Stepwise mutation of a 64-residue minibinder against the archaeal ribosomal protein uL11

The target was the large ribosomal subunit protein uL11 from Archaea; the sequence used may be one domain of it.

Target sequence: MSEVTINGLIEGGKATGGPPFGPALGPLGVNINAIIAEINKKTEGFSGIKVPVKVIVDSATKSFKVEIGAPPTSALILKEIGVAAGAKAKDEVVGNITLEQVKKIAKSKEAKLYGKSIAERVNQVLGTCKSMGVNCENENPKAIIARIKSGEIKL

Starting binder sequence: PTLKEKYIDIMKEVVSITPPELSKKDRLEFQLVYFEYYAEQEYPDASYYEVREAIKLFKEYLKQ

Predicted complex (target, then binder):
Amino acid sequence: MSEVTINGLIEGGKATGGPPFGPALGPLGVNINAIIAEINKKTEGFSGIKVPVKVIVDSATKSFKVEIGAPPTSALILKEIGVAAGAKAKDEVVGNITLEQVKKIAKSKEAKLYGKSIAERVNQVLGTCKSMGVNCENENPKAIIARIKSGEIKL
Amino acid sequence: PTLKEKYIDIMKEVVSITPPELSKKDRLEFQLVYFEYYAEQEYPDASYYEVREAIKLFKEYLKQ
């Protein structure tokens, strides 16, 4: 078996050689510092968010691959607007997000660039905002979605 | 299907991949965060409230 998988959880951009990575990777004789640097590069946009990380090492060649979990859209929204949790009750509003912040989140979620347009990703983010009690531009996110679909708002 | 039935395979997978050396606090954090990530990956259309309720069920599952 030449392939070893290490599952960890790190705060975005702040991975270290501590457990589980250091102890798991040290015996494999791989370049731990290069792996940590790659993790931090891939998670640099997720500061303050805990991110699943999978490190896959080919022990024969000492090559590695880093896969990160994409943070849930709700977590990204909460981080951007600085609130701890979404609405606990129907129709409760807990915060507001700008369209620029929505675009930023939509771009960070484009793991498969050829899978969905930026407009489709923005509308999904706005749908999540609606369900968690977050207004966009101080309006109901459904109104913003409609204006994007009609062309009134350009992305 | 019940909410537990919908998410039970994710619950089992997260438990199975949890590093055994983690402290009790770190293990719980790992498991709850991984569950939320896997839930969104598997069920991207699930509402915010559905996932919150599923997390409560996962916490109960972990007590067993």

All structures described here are computer models, and every statement that one design binds better or worse than another comes from a computed estimate of the interface, not from an experiment.

The first step introduced S16K/S47H/R52Q into the binder. According to the prediction, the S16K/S47H/R52Q variant bound the target better than the starting design, and it became the current lead. Residue 16, in the binder's first helix, had no steady contact with the target either as serine or as lysine. S47, in the loop before the third helix, had also been idle, whereas H47 lay against S131 in a target helix. R52, in the third helix, had hydrogen-bonded to the backbone of A87 in a target loop, and Q52 lost that bond. The new contact of the larger H47 may have outweighed the lost one, but the three mutations were not separated.

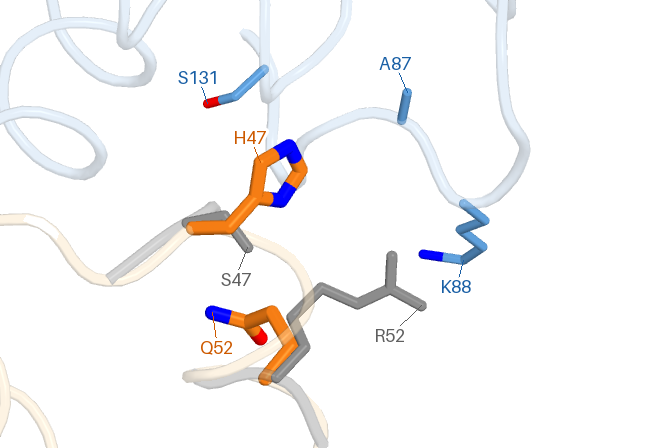
Close-up of R52Q and S47H on the binder, with the old side chains in gray, the new ones in orange and target residues A87, K88 and S131 in blue. The close-ups each come from a single predicted structure, whose polar contacts are dashed; some don't hold up in repeat predictions, and the text doesn't count them.

The next step tested F30H alone. The F30H variant was predicted to bind much less strongly than the current lead, which was kept. F30 sits in the binder's second helix, where its ring rested on N7 and G8 in a target strand. H30 made only marginal contact with G8 and L9. Two neighboring contacts also disappeared: binder P19 with target P20, and binder V33 with target K50. Histidine is aromatic but more polar than phenylalanine, which may suit this patch less well.

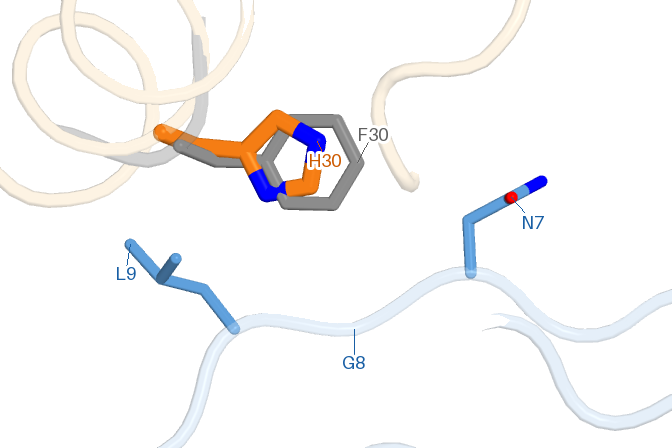
Close-up of F30H on the binder, with target residues N7, G8 and L9.

The following step combined P19Q/Y48F. With P19Q/Y48F on the binder, predicted affinity decreased sharply relative to the current lead, and the pair was dropped. In the lead, binder P19, in the loop after the first helix, touched target P20. Binder Y48, at the start of the third helix, lay against S74, G86, S131 and M132 and hydrogen-bonded to the backbone of G86. The model did not place the double mutant reliably, so its contacts cannot be compared. Y48F removes the hydroxyl that a tyrosine side chain needs for such a bond, which may have contributed, but P19Q changed at the same time.

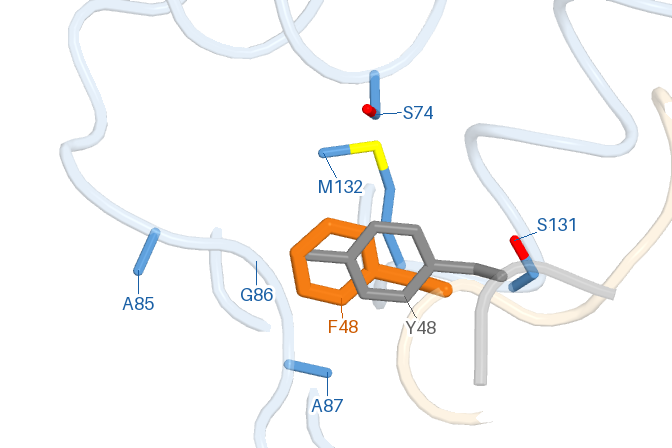
Close-up of Y48F on the binder, with target residues S74, A85, G86, A87, S131 and M132.

Next came Y34N/Y37K/H47A. Against the target, the Y34N/Y37K/H47A variant was predicted to perform far worse than the current lead, which remained in place. Both tyrosines belong to the second helix. Y34 had packed against G8, L9 and P52 and hydrogen-bonded to the backbones of G8 and V53. Y37 had covered P52, G69, A70, P71 and P72 and bonded to the backbone of K50. H47 had touched S131. The mutant again had no dependable placement. Replacing two large aromatic side chains with polar or charged ones probably stripped cover from a largely apolar surface, although the share of each mutation is unknown.

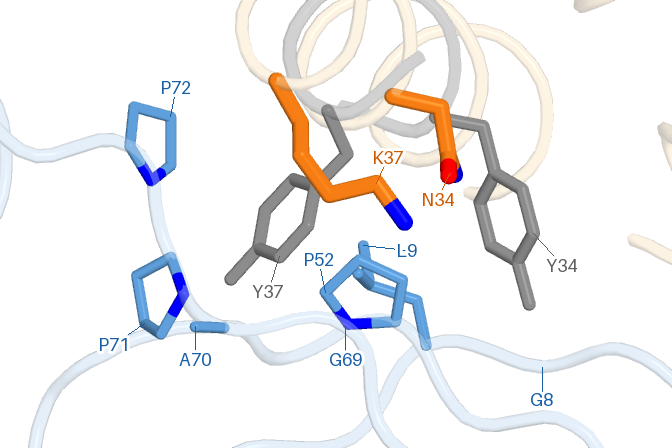
Close-up of Y37K and Y34N on the binder, with target residues G8, L9, P52, G69, A70, P71 and P72.

The step after that was the single mutation V33F. According to the prediction, the V33F variant bound the target better than the current lead, and it took over as the lead. V33, in the second helix, had touched L9 and K50 in the target's strands. F33 kept both contacts and added P52 and P72. Elsewhere, binder E21 gained contacts with P23 and A24, and Y34 gained N7 but lost L9. Y37 gave up its contact with A70 and its hydrogen bond to the backbone of K50. The larger aromatic side chain probably covered more of the apolar surface around the two prolines, enough to offset those losses.

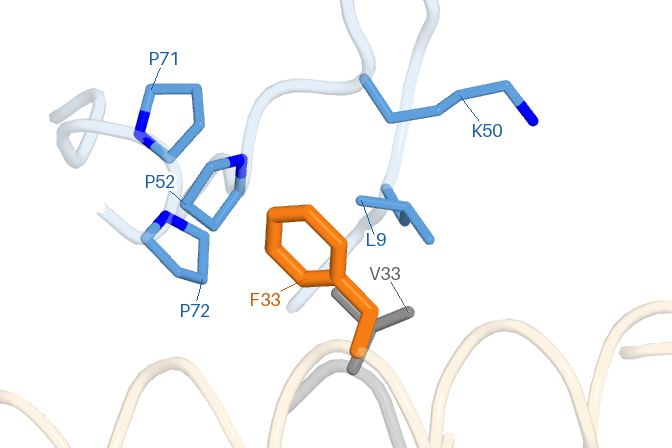
Close-up of V33F on the binder, with target residues L9, K50, P52, P71 and P72.

I17S/F33W/E36Q followed. The I17S/F33W/E36Q variant was predicted to bind far less strongly than the current lead, so none of the three was carried forward. I17, in the first helix, had rested on N7. F33 had its contacts with L9, K50, P52 and P72, and E36, one turn further along the second helix, had touched P72 and hydrogen-bonded to S74. No reliable placement was obtained for the mutant, so the contacts do not show which change mattered. Tryptophan is bulkier than phenylalanine and may not have fitted, but serine at 17 also removed an apolar side chain.

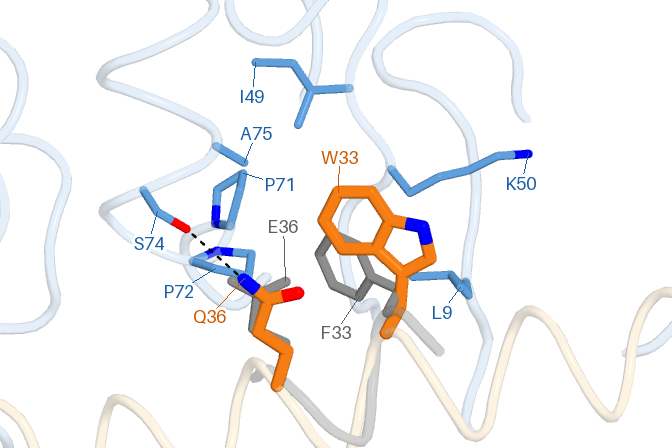
Close-up of F33W and E36Q on the binder, with target residues L9, I49, K50, P71, P72, S74 and A75.

The next step returned to position 30 with F30H/D45N/Y49L. With these mutations on the binder, predicted affinity matched that of the current lead, which was retained. H30 kept its contact with G8 but not with N7, and nearby E29 lost L9. D45, in the loop before the third helix, had made no steady contact; N45 hydrogen-bonded to target Q124. Y49, in the third helix, had packed on A87, K88 and A89 and bonded to the backbones of A89 and K90, while L49 kept only K88 and A89. The gain at N45 may have balanced the losses, though the combination does not prove it.

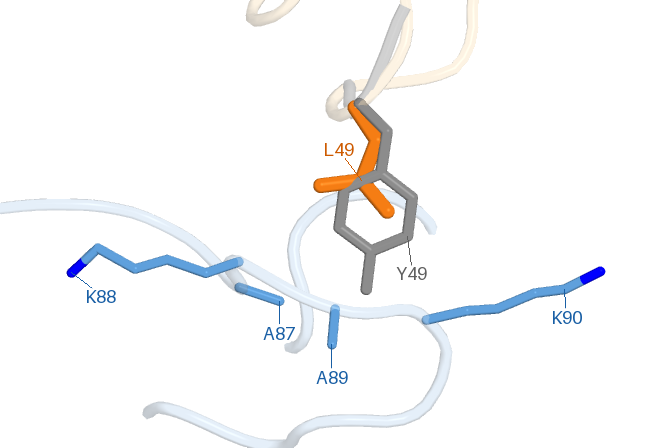
Close-up of Y49L on the binder, with target residues A87, K88, A89 and K90.

P20K, in the loop after the binder's first helix, was tested alone. Against the target, the P20K variant was predicted to perform on par with the current lead, and the lead did not change. Binder residue 20 had no steady contact with the target as proline and none as lysine. That is consistent with a position facing away from the interface, where a change of size and charge has little to act on. Its neighbor, binder P19, does touch the target.

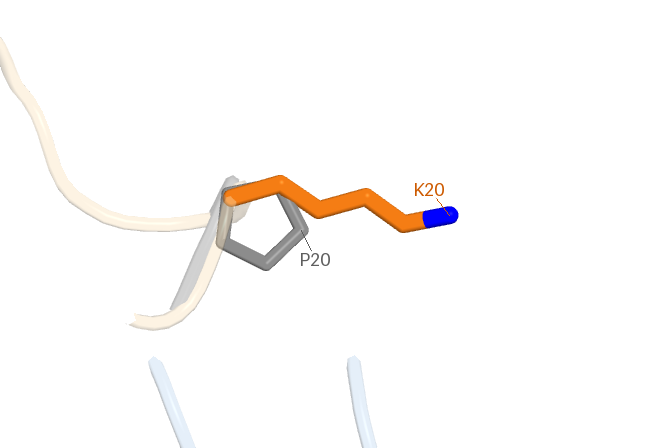
Close-up of P20K on the binder, with no target residue close enough to be drawn.

F30H/Y49L was then tried, the earlier triple mutant without D45N. According to the prediction, the F30H/Y49L variant bound the target far worse than the current lead, and it was set aside. H30 still lay against N7 and G8, and L49 still covered K88, A89 and K90. The losses were the hydrogen bonds of Y49, its contact with A87, and two contacts elsewhere: I17 with N7 and H47 with S131. These are modest changes for so large a drop. The comparison with the triple mutant suggests that N45 had been compensating for something, but it is a single comparison.

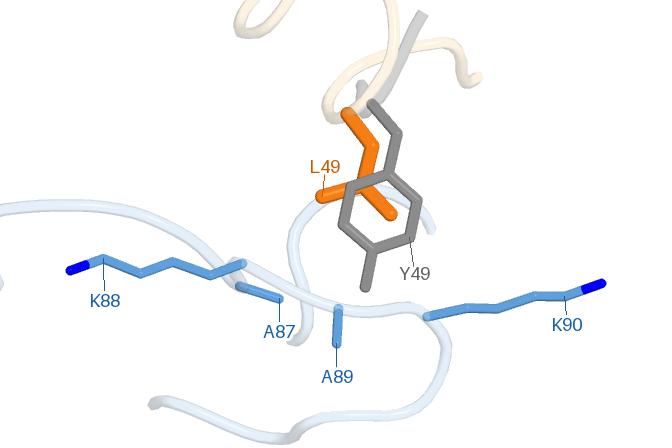
Close-up of Y49L on the binder, with target residues A87, K88, A89 and K90.

The next step combined L22A/E29D/Y49G. The L22A/E29D/Y49G variant was predicted to bind less strongly than the current lead, which stayed as it was. Binder L22, in the loop before the second helix, had touched target P19 and P20; A22 reached neither. E29 had rested on L9 and formed a salt bridge with K50, whereas D29, with its shorter side chain, merely grazed L9. G49 has no side chain and lost every contact that Y49 had made. All three mutations shortened a side chain, and reduced reach is the likely common cause, with no way to divide it among them.

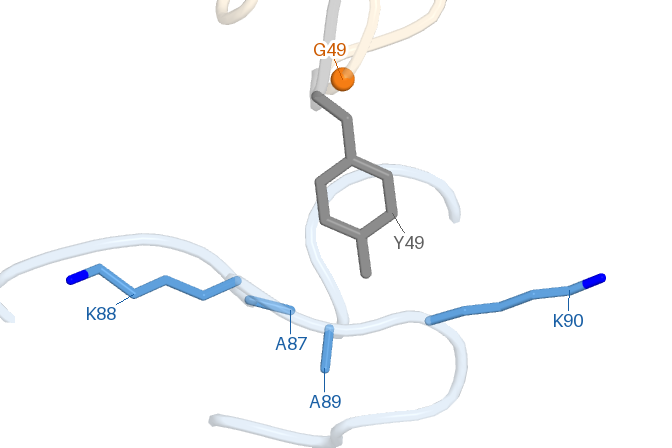
Close-up of Y49G on the binder, with target residues A87, K88, A89 and K90.

P19L was examined by itself. With P19L on the binder, predicted affinity fell far below that of the current lead, and the proline was kept. Binder P19 had touched target P20, and the leucine variant could not be placed with confidence. Leucine is also apolar, so loss of greasy character does not account for the result. Proline's ring makes the backbone more rigid, and this loop may depend on that stiffness; the same reasoning would fit the earlier variant carrying P19Q.

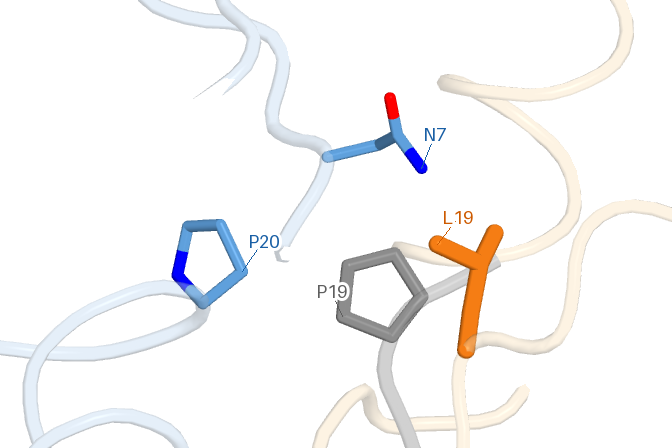
Close-up of P19L on the binder, with target residues N7 and P20.

E36N/Y37F/Y48I came next. Against the target, the E36N/Y37F/Y48I variant was predicted to perform far worse than the current lead, which was kept. N36 lost both the contact with P72 and the hydrogen bond to S74. F37 still lay against P52 and G69, as Y37 had. I48 held on to S131 but lost S74, G86, M132 and the bond to the backbone of G86. Contacts of E40 with T73 and of H47 with S131 also vanished. The visible damage lay at positions 36 and 48, where hydrogen-bonding side chains had been shortened or replaced, but the effect of Y37F cannot be separated from theirs.

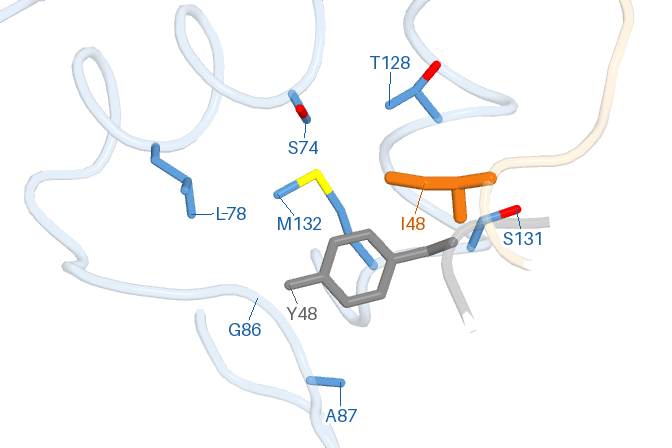
Close-up of Y48I on the binder, with target residues S74, L78, G86, A87, T128, S131 and M132.

The next mutation was E21M, in the loop between the binder's first two helices. According to the prediction, the E21M variant bound the target far worse than the current lead, so E21 was retained. E21 had rested on P23 and A24 in a target helix. M21 kept P23 but lost A24, and H47, at a distance along the chain, lost S131. These small changes do not explain a drop of this size. The mutation also removed a negative charge, but no charged partner for E21 appeared in the model.

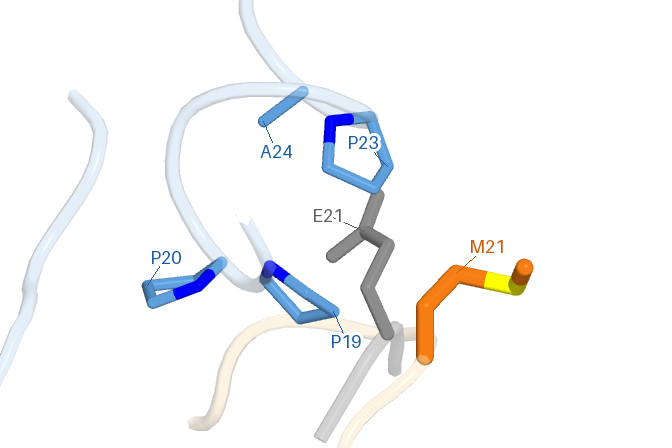
Close-up of E21M on the binder, with target residues P19, P20, P23 and A24.

Y37Q then isolated a change at position 37. The Y37Q variant was predicted to bind far less strongly than the current lead, and it was not adopted. Y37 had lain against P52 and G69; Q37 kept P52 and lost G69. Glutamine is smaller, polar and not aromatic, which likely makes it a poor substitute beside a proline.

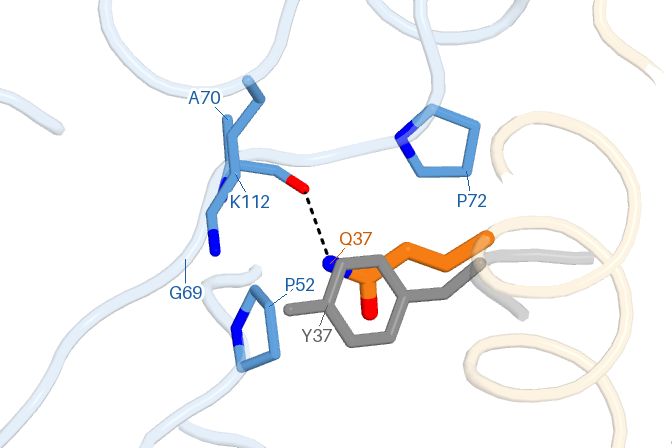
Close-up of Y37Q on the binder, with target residues P52, G69, A70, P72 and K112.

Y48I was next tested without companions. With Y48I on the binder, predicted affinity decreased relative to the current lead, though less steeply than in the earlier combination containing it. I48 kept S131 and M132 but lost S74, G86 and the hydrogen bond to the backbone of G86. Y34 also lost its contact with N7. Isoleucine can supply apolar contact but cannot form a side-chain hydrogen bond, a likely reason for the loss. The lead remained unchanged.

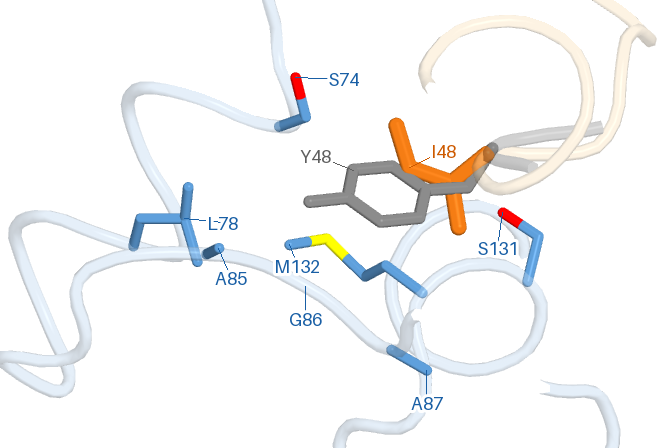
Close-up of Y48I on the binder, with target residues S74, L78, A85, G86, A87, S131 and M132.

The following step paired F33L/E36D. Against the target, the F33L/E36D variant was predicted to perform far worse than the current lead, and both original residues stayed. L33 kept L9 and K50 but lost P52 and P72, the two contacts that had arrived with F33. D36 still touched P72 but no longer bonded to S74. Y34 and Y37 picked up L9 and A70, respectively, which evidently did not compensate. Both new side chains are smaller than the old ones, and that may have left this surface less well covered.

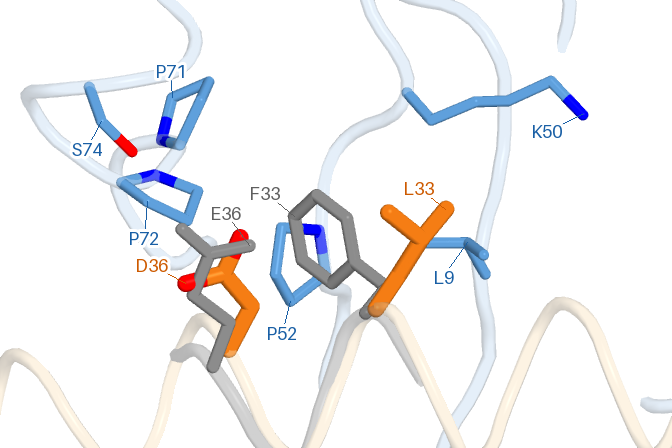
Close-up of F33L and E36D on the binder, with target residues L9, K50, P52, P71, P72 and S74.

Y37I/Q41Y was the next combination. According to the prediction, the Y37I/Q41Y variant bound the target far worse than the current lead, which again stood. I37 swapped G69 for P72 while keeping P52. Q41, one turn further along the second helix, had only brushed K112, and Y41 lay against L113. Binder E21 also gained target P20. The contact list thus looks no poorer than before and does not explain the result, although the loss of the aromatic ring at position 37 is a plausible factor.

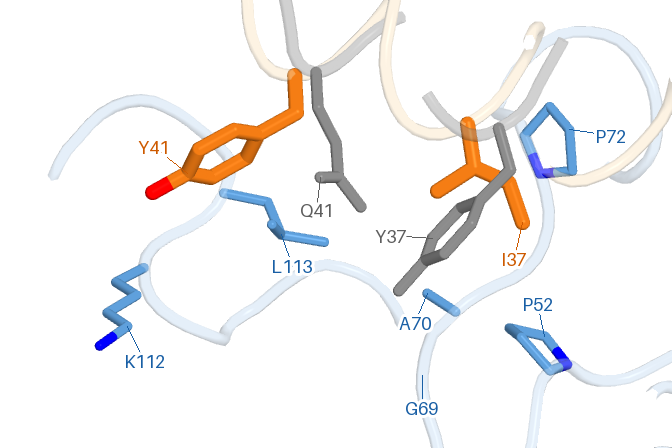
Close-up of Y37I and Q41Y on the binder, with target residues P52, G69, A70, P72, K112 and L113.

The next step joined E13K/Y49L. The E13K/Y49L variant was predicted to bind more strongly than the current lead, and it replaced it. Residue 13, in the first helix, had no steady contact before or after the mutation. L49 kept K88 and A89 and gained packing on K90, but lost A87 and the hydrogen bonds Y49 had made to the backbones of A89 and K90. Leucine's apolar side chain may suit this loop well enough to do without those bonds. The contacts do not reveal what E13K contributed.

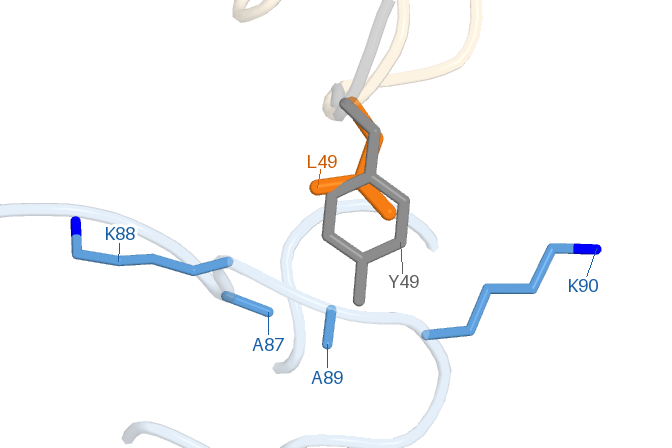
Close-up of Y49L on the binder, with target residues A87, K88, A89 and K90.

That was the last step, and its variant was the best design overall, predicted to bind far better than the starting design. It carried E13K/S16K/V33F/S47H/Y49L/R52Q.

Final binder sequence: PTLKEKYIDIMKKVVKITPPELSKKDRLEFQLFYFEYYAEQEYPDAHYLEVQEAIKLFKEYLKQ

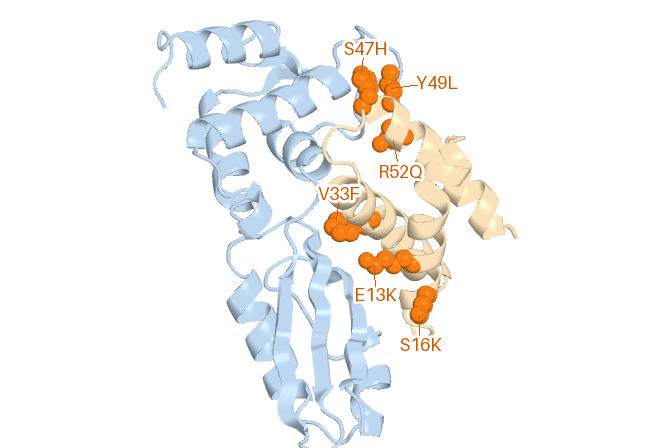
The whole final complex, with the target in pale blue, the binder in pale orange and the side chains that differ from the start as orange spheres.

Taken together, the predictions favor a binder whose second helix presents large aromatic side chains to the target's strands and the proline-containing loop beside them. Position 33 favored phenylalanine, which reached P52 and P72 where valine had not; leucine and tryptophan fared badly there, but only alongside other mutations. Position 37 favored tyrosine: glutamine alone was costly, and lysine, phenylalanine and isoleucine all appeared in poor combinations. Phenylalanine at position 30 is the safer choice, since histidine alone was much worse, although one combination with D45N and Y49L tolerated it. Y34 also contacts this surface, but was changed only in a group.

Around this aromatic core, the predictions favor polar groups in specific places. Y48 should keep both its ring and its hydroxyl near G86 and S131, as isoleucine alone was worse and phenylalanine failed in a pair. E36, beside P72 and S74, did poorly as glutamine, asparagine or aspartate, always in company. E29 and E40 form salt bridges with target K50 and K109; E40 was never changed, and E29 only in a group, so keeping them is a cautious choice rather than a tested rule.

The loop between the first two helices appears sensitive: P19 and E21 are best left alone, while P20 accepted lysine without a predicted effect. Position 49, against K88, A89 and K90, accepted leucine in the final design, though leucine was never tried alone and did poorly beside F30H; glycine came with a weaker combination. H47 and the lysines at 13 and 16 belonged to improved designs, but their separate value remains unknown. What to avoid, on this evidence, is shrinking the aromatic side chains of the second helix, giving up the tyrosine at 48, or altering the proline at 19.